Interviewer: The target is a putative gamma-glutamylcyclotransferase from Nocardia: MFAYGTLQFGPVLEVLLGRTPEMDVAVARGWRVAALPQRLYPGLVAEPGRMAGGLVLRGLTAADWRIIEAFEDPEYDLRPIELIGYEQPVRTFVWSSAVTGNDWLPEVFVSHHLDRYVERTAQWRQERA

The starting antibody Fv, with residues numbered sequentially along each chain, is: VH: QVQLQESGAELVRPGASVKLSCKASGYSIYFLLINWVKQRPGQGLEWIGNILDMSWLKNYNQKFKDKATLTVDKSSNTAYIQLSSPTSEDSAVYYCTRGLGYFDYWGQGTTLTVSA VL: DIQLTQSPALMSASPGEKVTMTCSASSSVNDVYWYQQKPRSSPKPWIYLTSNLASGVPARFSGSGSGTSYSLTISSMEAEDAATYYCQQKRGSPYTFGGGTKLELK

Backbone model:
């Protein structure tokens, strides 16, 4: 799975999946990581000439996938995309609705929102146990 | 301006653990992957491993898994490699490098000499 | 581990000569990366994603290849091109480098 937003953070993965999976850095050509209206997390949208950096999460089990798909916003569309250096497309959550004109900045998210986001993710996960 | 400044040359005795540093400037090391590369005299380059602090990502070449420990100190914007139980085989130049797609910025290298 | 074998290990070229060196992988890789290293200096990124020149690399350099066979070509040798060139794969962990091709000015 290609993770370009909040699933790049170790604390988020740990509370959501109970571990950090195997990961590699990856880049998607022709995509933008956009800030979303009224949401803390970003959306991936096609935009020629742009690059989207992220991680490939490896070794996700069927149970991991069920948790991730239940956690993600319903306005995401799970589909394969091309990554630089990969022969096979890799699945990621593409945003299907409106975006802002601003890029999503992981620095802003970390400084203002990460700790609370981790707490809310842990609570969400416990409520599903 | 992106720069990676490595610590100065080290001379150590066998078994005396050593920690080499790589200070980043012009960006936050928390958000970007750091790789470590070993080069012995007359030999090529060996990838040791990488670390991405934001993700808790650590990957090691299996050859170095029991030799090297990679850490990051976000507050000082510095990456570290610690070498346990050094031997003459560990005498080399150690590079830190930043890797987004490819290794675009390299430190100047730290020469480690392990004496007999 | 994916092994990269560079050939030749050592070569000489006169100014103006065309230079080609190769990088062979033990199994298929998607791309290779090339680095130039001069004595007492760190490696410099030279070619990325098989064929793209890194910033500041002269246009006389080119890269090509696919699968298990890749090459770096200098269309016309210049004195400043004398260096050791390393190829790298990043398809699989561990990332591995070739043994290098040392290019000397004849």

Where does it sit?

Designer: Heavy CDR-H1 faces the target's Val25 and its helical Pro106, Glu107 and Val110. CDR-H2 lies along target Gln8 to Glu14, Thr20 and Met23, and the light chain reaches target Ile84 and Gly85. Every structure and effect on binding here comes from computed predictions, not measurements.

Interviewer: Trial 1 takes heavy tryptophan 56 to histidine and light arginine 91 to asparagine. What do the original residues touch?

Designer: Heavy Trp56 covers target Gly10, Pro11, Glu14 and Thr20, while light Arg91 grazes target Glu87. The result is a large predicted loss, with no reliable placement of the antibody. The smaller ring may cover too little, but either mutation could be responsible.

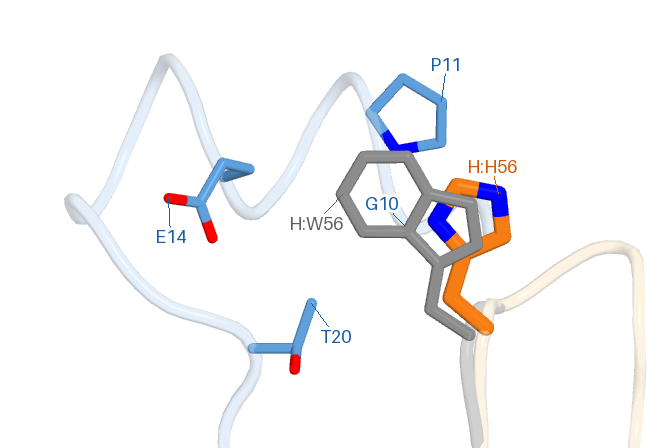
Heavy tryptophan 56 to histidine, overlaid on the baseline pose near target Gly10, Pro11, Glu14 and Thr20, with the old side chain gray, the new orange and the target blue. The close-ups each come from a single predicted structure, whose polar contacts are dashed; only those that persist from model to model count as bonds in the text.

Interviewer: Trial 2 changes heavy phenylalanine 31 and light leucine 49, both to tryptophan?

Designer: Heavy Phe31 rests against target Pro106, Glu107 and Val110, and light Leu49 against target Ile84. The pair brings a large predicted loss and leaves the pose uncertain. Either site may lack room.

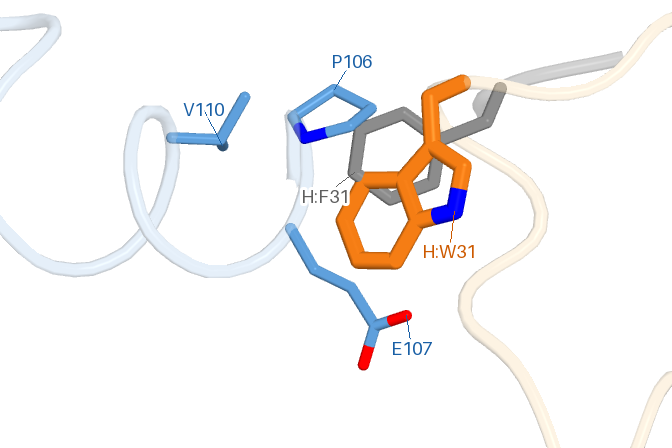
Heavy phenylalanine 31 to tryptophan, with target Pro106, Glu107 and Val110.

Interviewer: And trial 3, heavy leucine 33 to tyrosine?

Designer: Heavy Leu33 meets target Val25. This mutation alone causes a large predicted loss. No dependable pose emerges, perhaps because the aromatic ring crowds that strand.

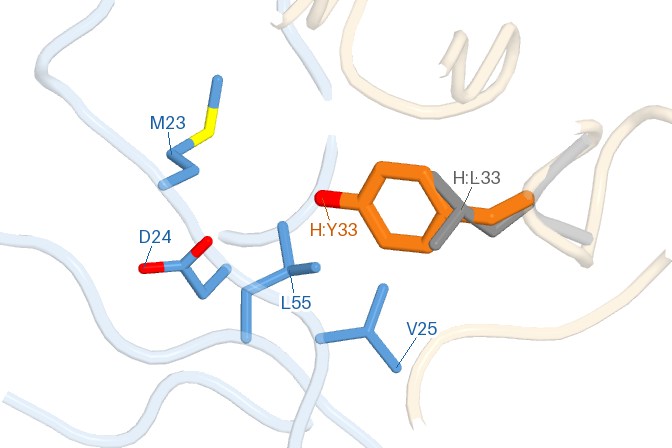
Heavy leucine 33 to tyrosine, overlaid on the baseline pose near target Met23, Asp24, Val25 and Leu55.

Interviewer: Trial 4 combines heavy tyrosine 30 to phenylalanine, leucine 33 to histidine and serine 55 to arginine.

Designer: Heavy Tyr30 touches target Val110, and heavy Leu33 target Val25. Heavy Ser55 hydrogen-bonds to the target's Gln8 backbone and contacts its Met23. A large predicted loss follows, without a trustworthy pose. Arginine could be too long there, though the mutations cannot be separated.

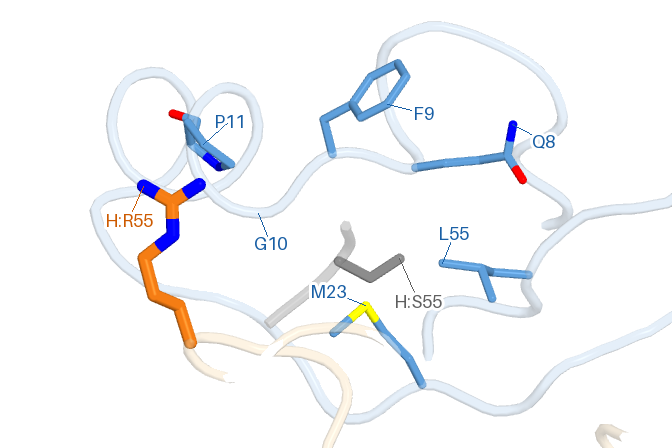
Heavy serine 55 to arginine, overlaid on the baseline pose near target Gln8 to Pro11, Met23 and Leu55.

Interviewer: What about trial 5, heavy leucine 32 to valine?

Designer: Heavy Leu32, in CDR-H1, has no lasting target contact. The swap gives a predicted gain and becomes the baseline. Valine makes no steady contact either, so contacts don't explain it.

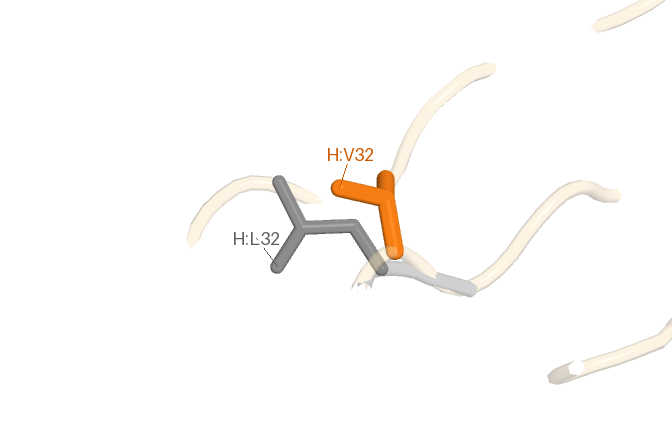
Heavy leucine 32 to valine, with no target residue near enough to draw.

Interviewer: Trial 6 pairs heavy phenylalanine 31 to valine with heavy leucine 52 to phenylalanine.

Designer: Heavy Phe31 lies on the target's Pro106 to Val110 helix, and heavy Leu52 brushes target Val25 and Leu55. It comes out as a predicted loss. Heavy Val31 keeps the same partners, heavy Phe52 settles against target Leu55, and heavy Ser28 adds a hydrogen bond to target Glu107. The contacts offer no clear cause.

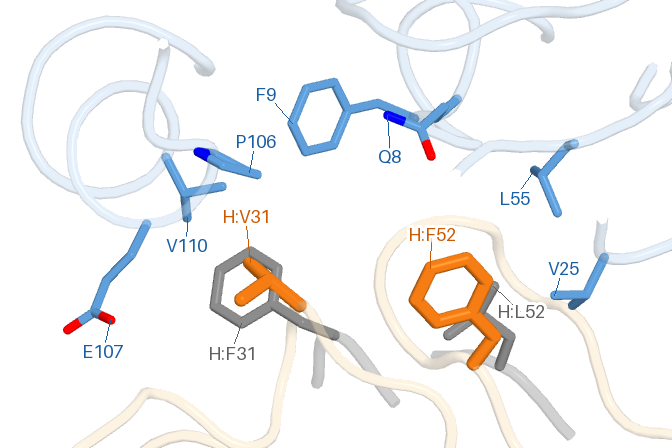
Heavy phenylalanine 31 to valine and leucine 52 to phenylalanine, with target residues including Val25, Leu55, Pro106 and Val110.

Interviewer: Trial 7 takes heavy phenylalanine 31 to histidine, leucine 33 to tryptophan and asparagine 59 to tryptophan.

Designer: The first two touch that helix and target Val25 respectively, while heavy Asn59 now only skims target Met23 and Asp24. The predicted loss is large and the pose unresolved. Crowding at heavy 33 would match trial 3, but isn't isolated here.

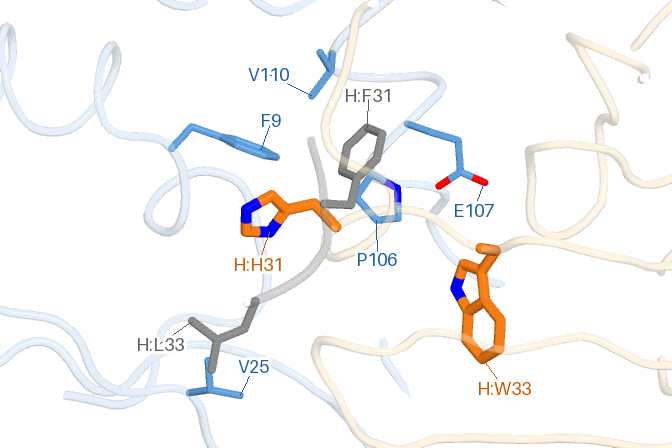
Heavy phenylalanine 31 to histidine and leucine 33 to tryptophan, with target Phe9, Val25, Pro106, Glu107 and Val110.

Interviewer: How does heavy serine 55 to tyrosine fare in trial 8?

Designer: The serine bonds to the target's Gln8 backbone and touches its Met23. Replacing it produces a large predicted loss. Tyrosine bonds to target Gln8 and Gly10 and reaches Phe9 and Leu55, but heavy Tyr30 leaves target Val110 and heavy Phe31 leaves target Pro106. Its bulk seems to displace its neighbors.

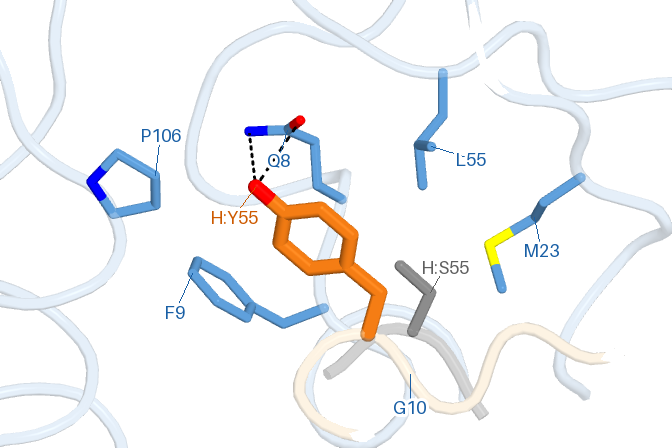
Heavy serine 55 to tyrosine, with target Gln8, Phe9, Gly10, Met23, Leu55 and Pro106.

Interviewer: Trial 9 is heavy tryptophan 56 to methionine.

Designer: The ring spans target Gly10, Pro11, Glu14 and Thr20. Here the predicted loss is large. Methionine misses target Glu14, and heavy Ser55 loses its bond to target Gln8. The broad ring probably both covers the patch and steadies the loop.

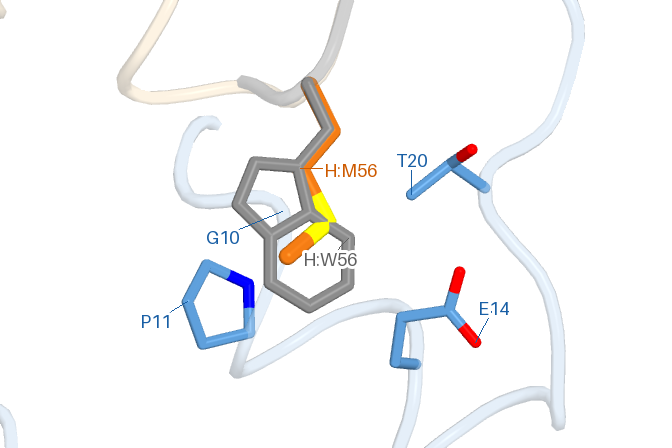
Heavy tryptophan 56 to methionine, with target Gly10, Pro11, Glu14 and Thr20.

Interviewer: Trial 10 brings heavy glycine 101 to leucine, light aspartate 31 to tyrosine and light glycine 92 to tyrosine.

Designer: Heavy Gly101, in CDR-H3, grazes target Val27, light Asp31 grazes target Gly85, and light Gly92 has no steady partner. Together they yield a predicted gain, and all enter the baseline. Heavy Leu101 nestles against target Val27, Met51 and Ile84, light Tyr31 joins it at Ile84, and light Tyr92 shows no stable contact. Burying this hydrophobic patch plausibly helps, though the credit is shared.

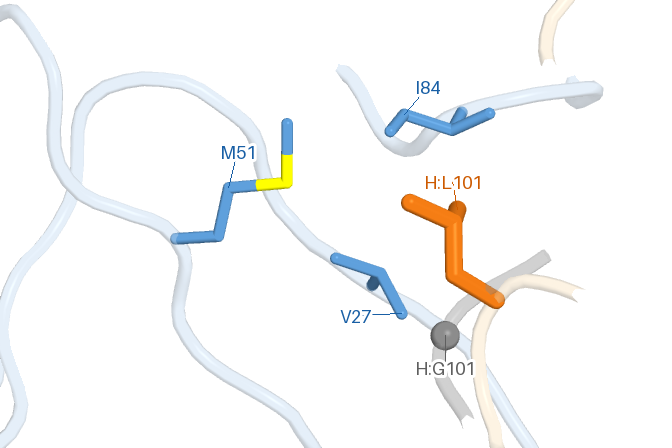
Heavy glycine 101 to leucine, with target Val27, Met51 and Ile84.

Interviewer: And heavy serine 55 to glutamate, in trial 11?

Designer: The serine still bonds to the target's Gln8 backbone. Glutamate means a large predicted loss, with no credible pose. It is longer and cannot normally donate a hydrogen bond. Like arginine and tyrosine, it may simply be too big.

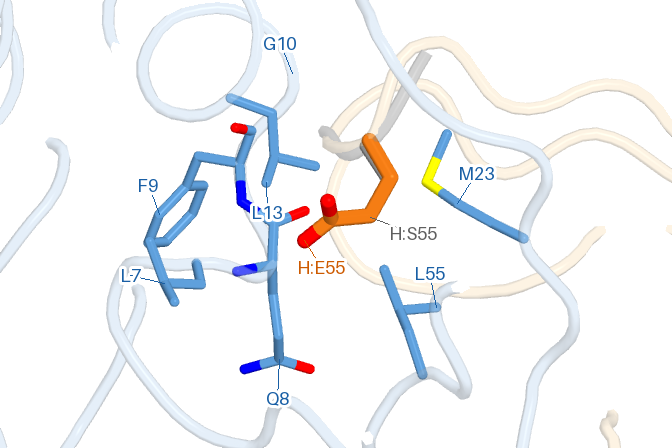
Heavy serine 55 to glutamate, overlaid on the baseline pose near target residues including Gln8, Phe9, Met23 and Leu55.

Interviewer: Trial 12 takes heavy leucine 52 to methionine, heavy leucine 57 to threonine and light arginine 91 to threonine.

Designer: Heavy Leu52 brushes target Val25 and Leu55, heavy Leu57 lies against target Met23 and Asp24, and light Arg91 now rests on target Glu87. The set gives a large predicted loss. Heavy Met52 contacts target Leu55, but the threonines give up target Asp24 and Glu87, and heavy Ser55 loses its Gln8 bond. The shorter side chains may lack reach.

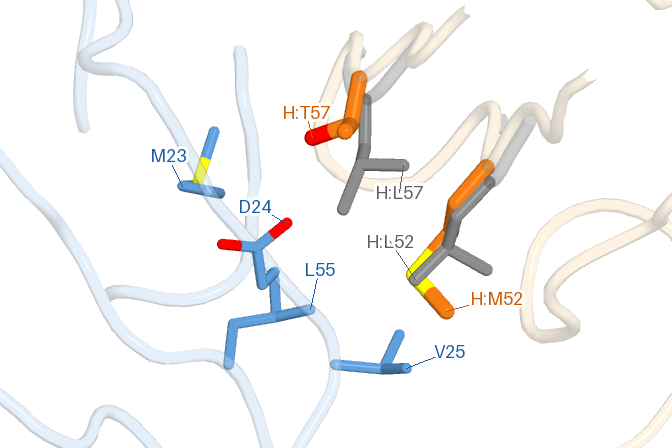
Heavy leucine 57 to threonine and leucine 52 to methionine, with target Met23, Asp24, Val25 and Leu55.

Interviewer: Trial 13 combines heavy phenylalanine 31 to histidine, heavy tryptophan 56 to isoleucine and light arginine 91 to glycine.

Designer: The originals meet the target's Pro106 helix, Gly10 patch and Glu87 respectively. A large predicted loss results. Heavy His31 retains only target Glu107, heavy Ile56 only target Gly10, and light Gly91 nothing steady. Thinner coverage is the likely cause.

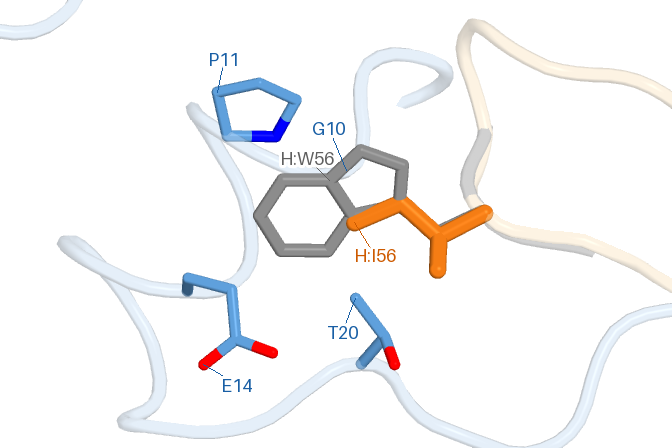
Heavy tryptophan 56 to isoleucine, with target Gly10, Pro11, Glu14 and Thr20.

Interviewer: What happens in trial 14, heavy leucine 101 to alanine?

Designer: The leucine contacts target Val27, Met51 and Ile84. Trimming it causes a large predicted loss. Alanine hardly reaches target Val27, suggesting that this patch needs a substantial hydrophobic side chain.

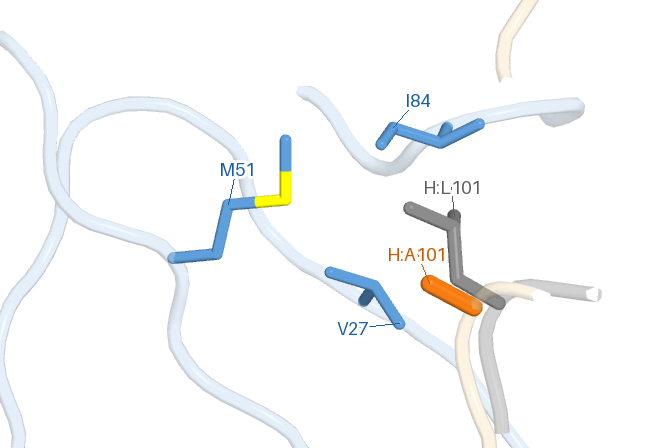
Heavy leucine 101 to alanine, with target Val27, Met51 and Ile84.

Interviewer: Trial 15 takes heavy leucine 101 to tryptophan and light tyrosine 33 to histidine.

Designer: The leucine fills that same patch, while light Tyr33 has no steady target contact. This is a predicted loss. Tryptophan keeps leucine's partners and histidine finds none, but heavy Leu57 slips off target Asp24 and heavy Leu100 off target Gly53. Extra bulk may shift the fit, or the light mutation may be responsible.

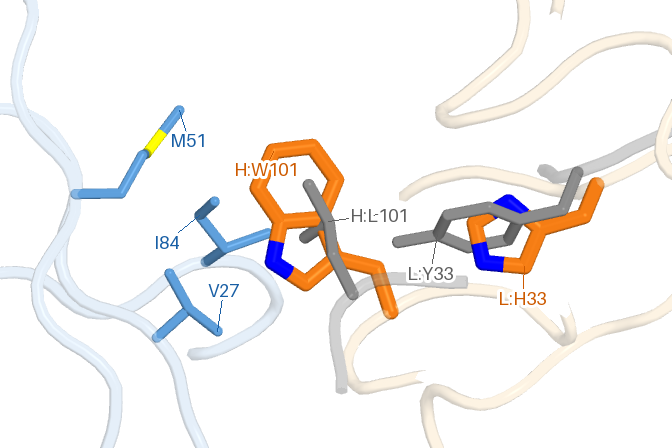
Heavy leucine 101 to tryptophan and light tyrosine 33 to histidine, with target Val27, Met51 and Ile84.

Interviewer: Trial 16 pairs heavy leucine 33 to proline with light proline 94 to leucine.

Designer: Heavy Leu33 touches target Val25, and light Pro94 makes no lasting contact. The pair earns a predicted gain and becomes the baseline. Heavy Pro33 keeps target Val25, while light Leu94 has no steady partner. Light Tyr31 picks up target Arg29, though heavy Leu101 releases target Met51. Compact proline may fit where aromatics don't, but either mutation could help by reshaping its loop.

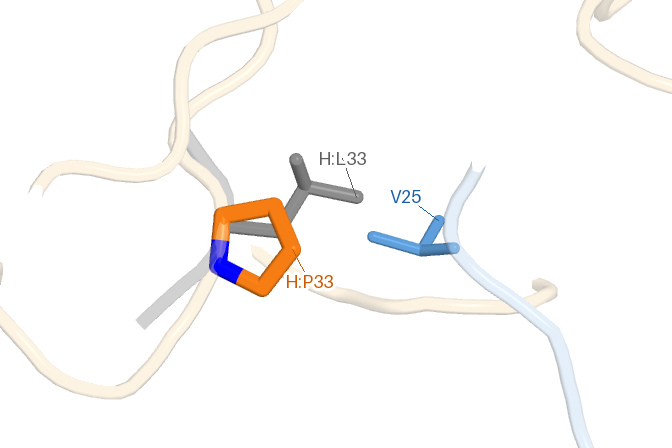
Heavy leucine 33 to proline, with target Val25.

Interviewer: Which design comes out best?

Designer: That one, with a large predicted gain over the start and a confidently modelled interface. It carries heavy Val32, Pro33 and Leu101, and light Tyr31, Tyr92 and Leu94: VH: QVQLQESGAELVRPGASVKLSCKASGYSIYFVPINWVKQRPGQGLEWIGNILDMSWLKNYNQKFKDKATLTVDKSSNTAYIQLSSPTSEDSAVYYCTRGLLYFDYWGQGTTLTVSA VL: DIQLTQSPALMSASPGEKVTMTCSASSSVNYVYWYQQKPRSSPKPWIYLTSNLASGVPARFSGSGSGTSYSLTISSMEAEDAATYYCQQKRYSLYTFGGGTKLELK

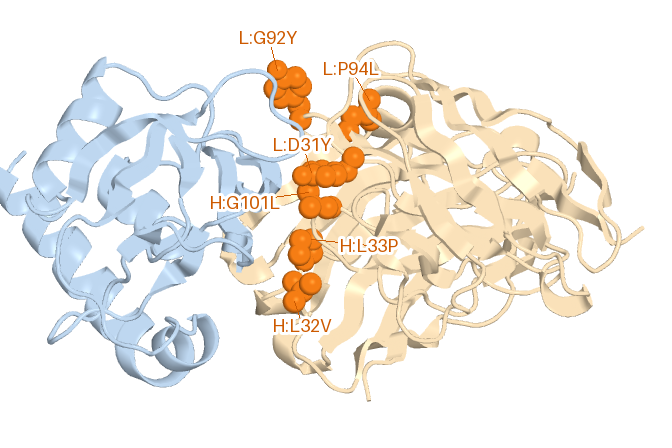
The final complex, with the target pale blue, the binder pale orange and the side chains that differ from the start as orange spheres.

Interviewer: So what does this target want from a binder?

Designer: The predictions favor tryptophan at heavy 56 over target Gly10 and Pro11, a small serine at heavy 55 bonding to the target's Gln8 backbone, and a medium-sized hydrophobe such as leucine at heavy 101 against target Val27 and Ile84. They also favor valine at heavy 32 and a compact, nonpolar residue at heavy 33 beside target Val25.

The case for heavy Phe31 on the target's Pro106 helix, heavy Leu57 on its Met23 and light Tyr31 on its Ile84 is less direct, since those positions change only alongside others. The same holds for light Arg91, which forms a salt bridge with target Glu87 in the final model, as light Lys90 does with target Asp24. The predictions disfavor aromatics at heavy 33, larger side chains at heavy 55, and smaller ones at heavy 56 or 101.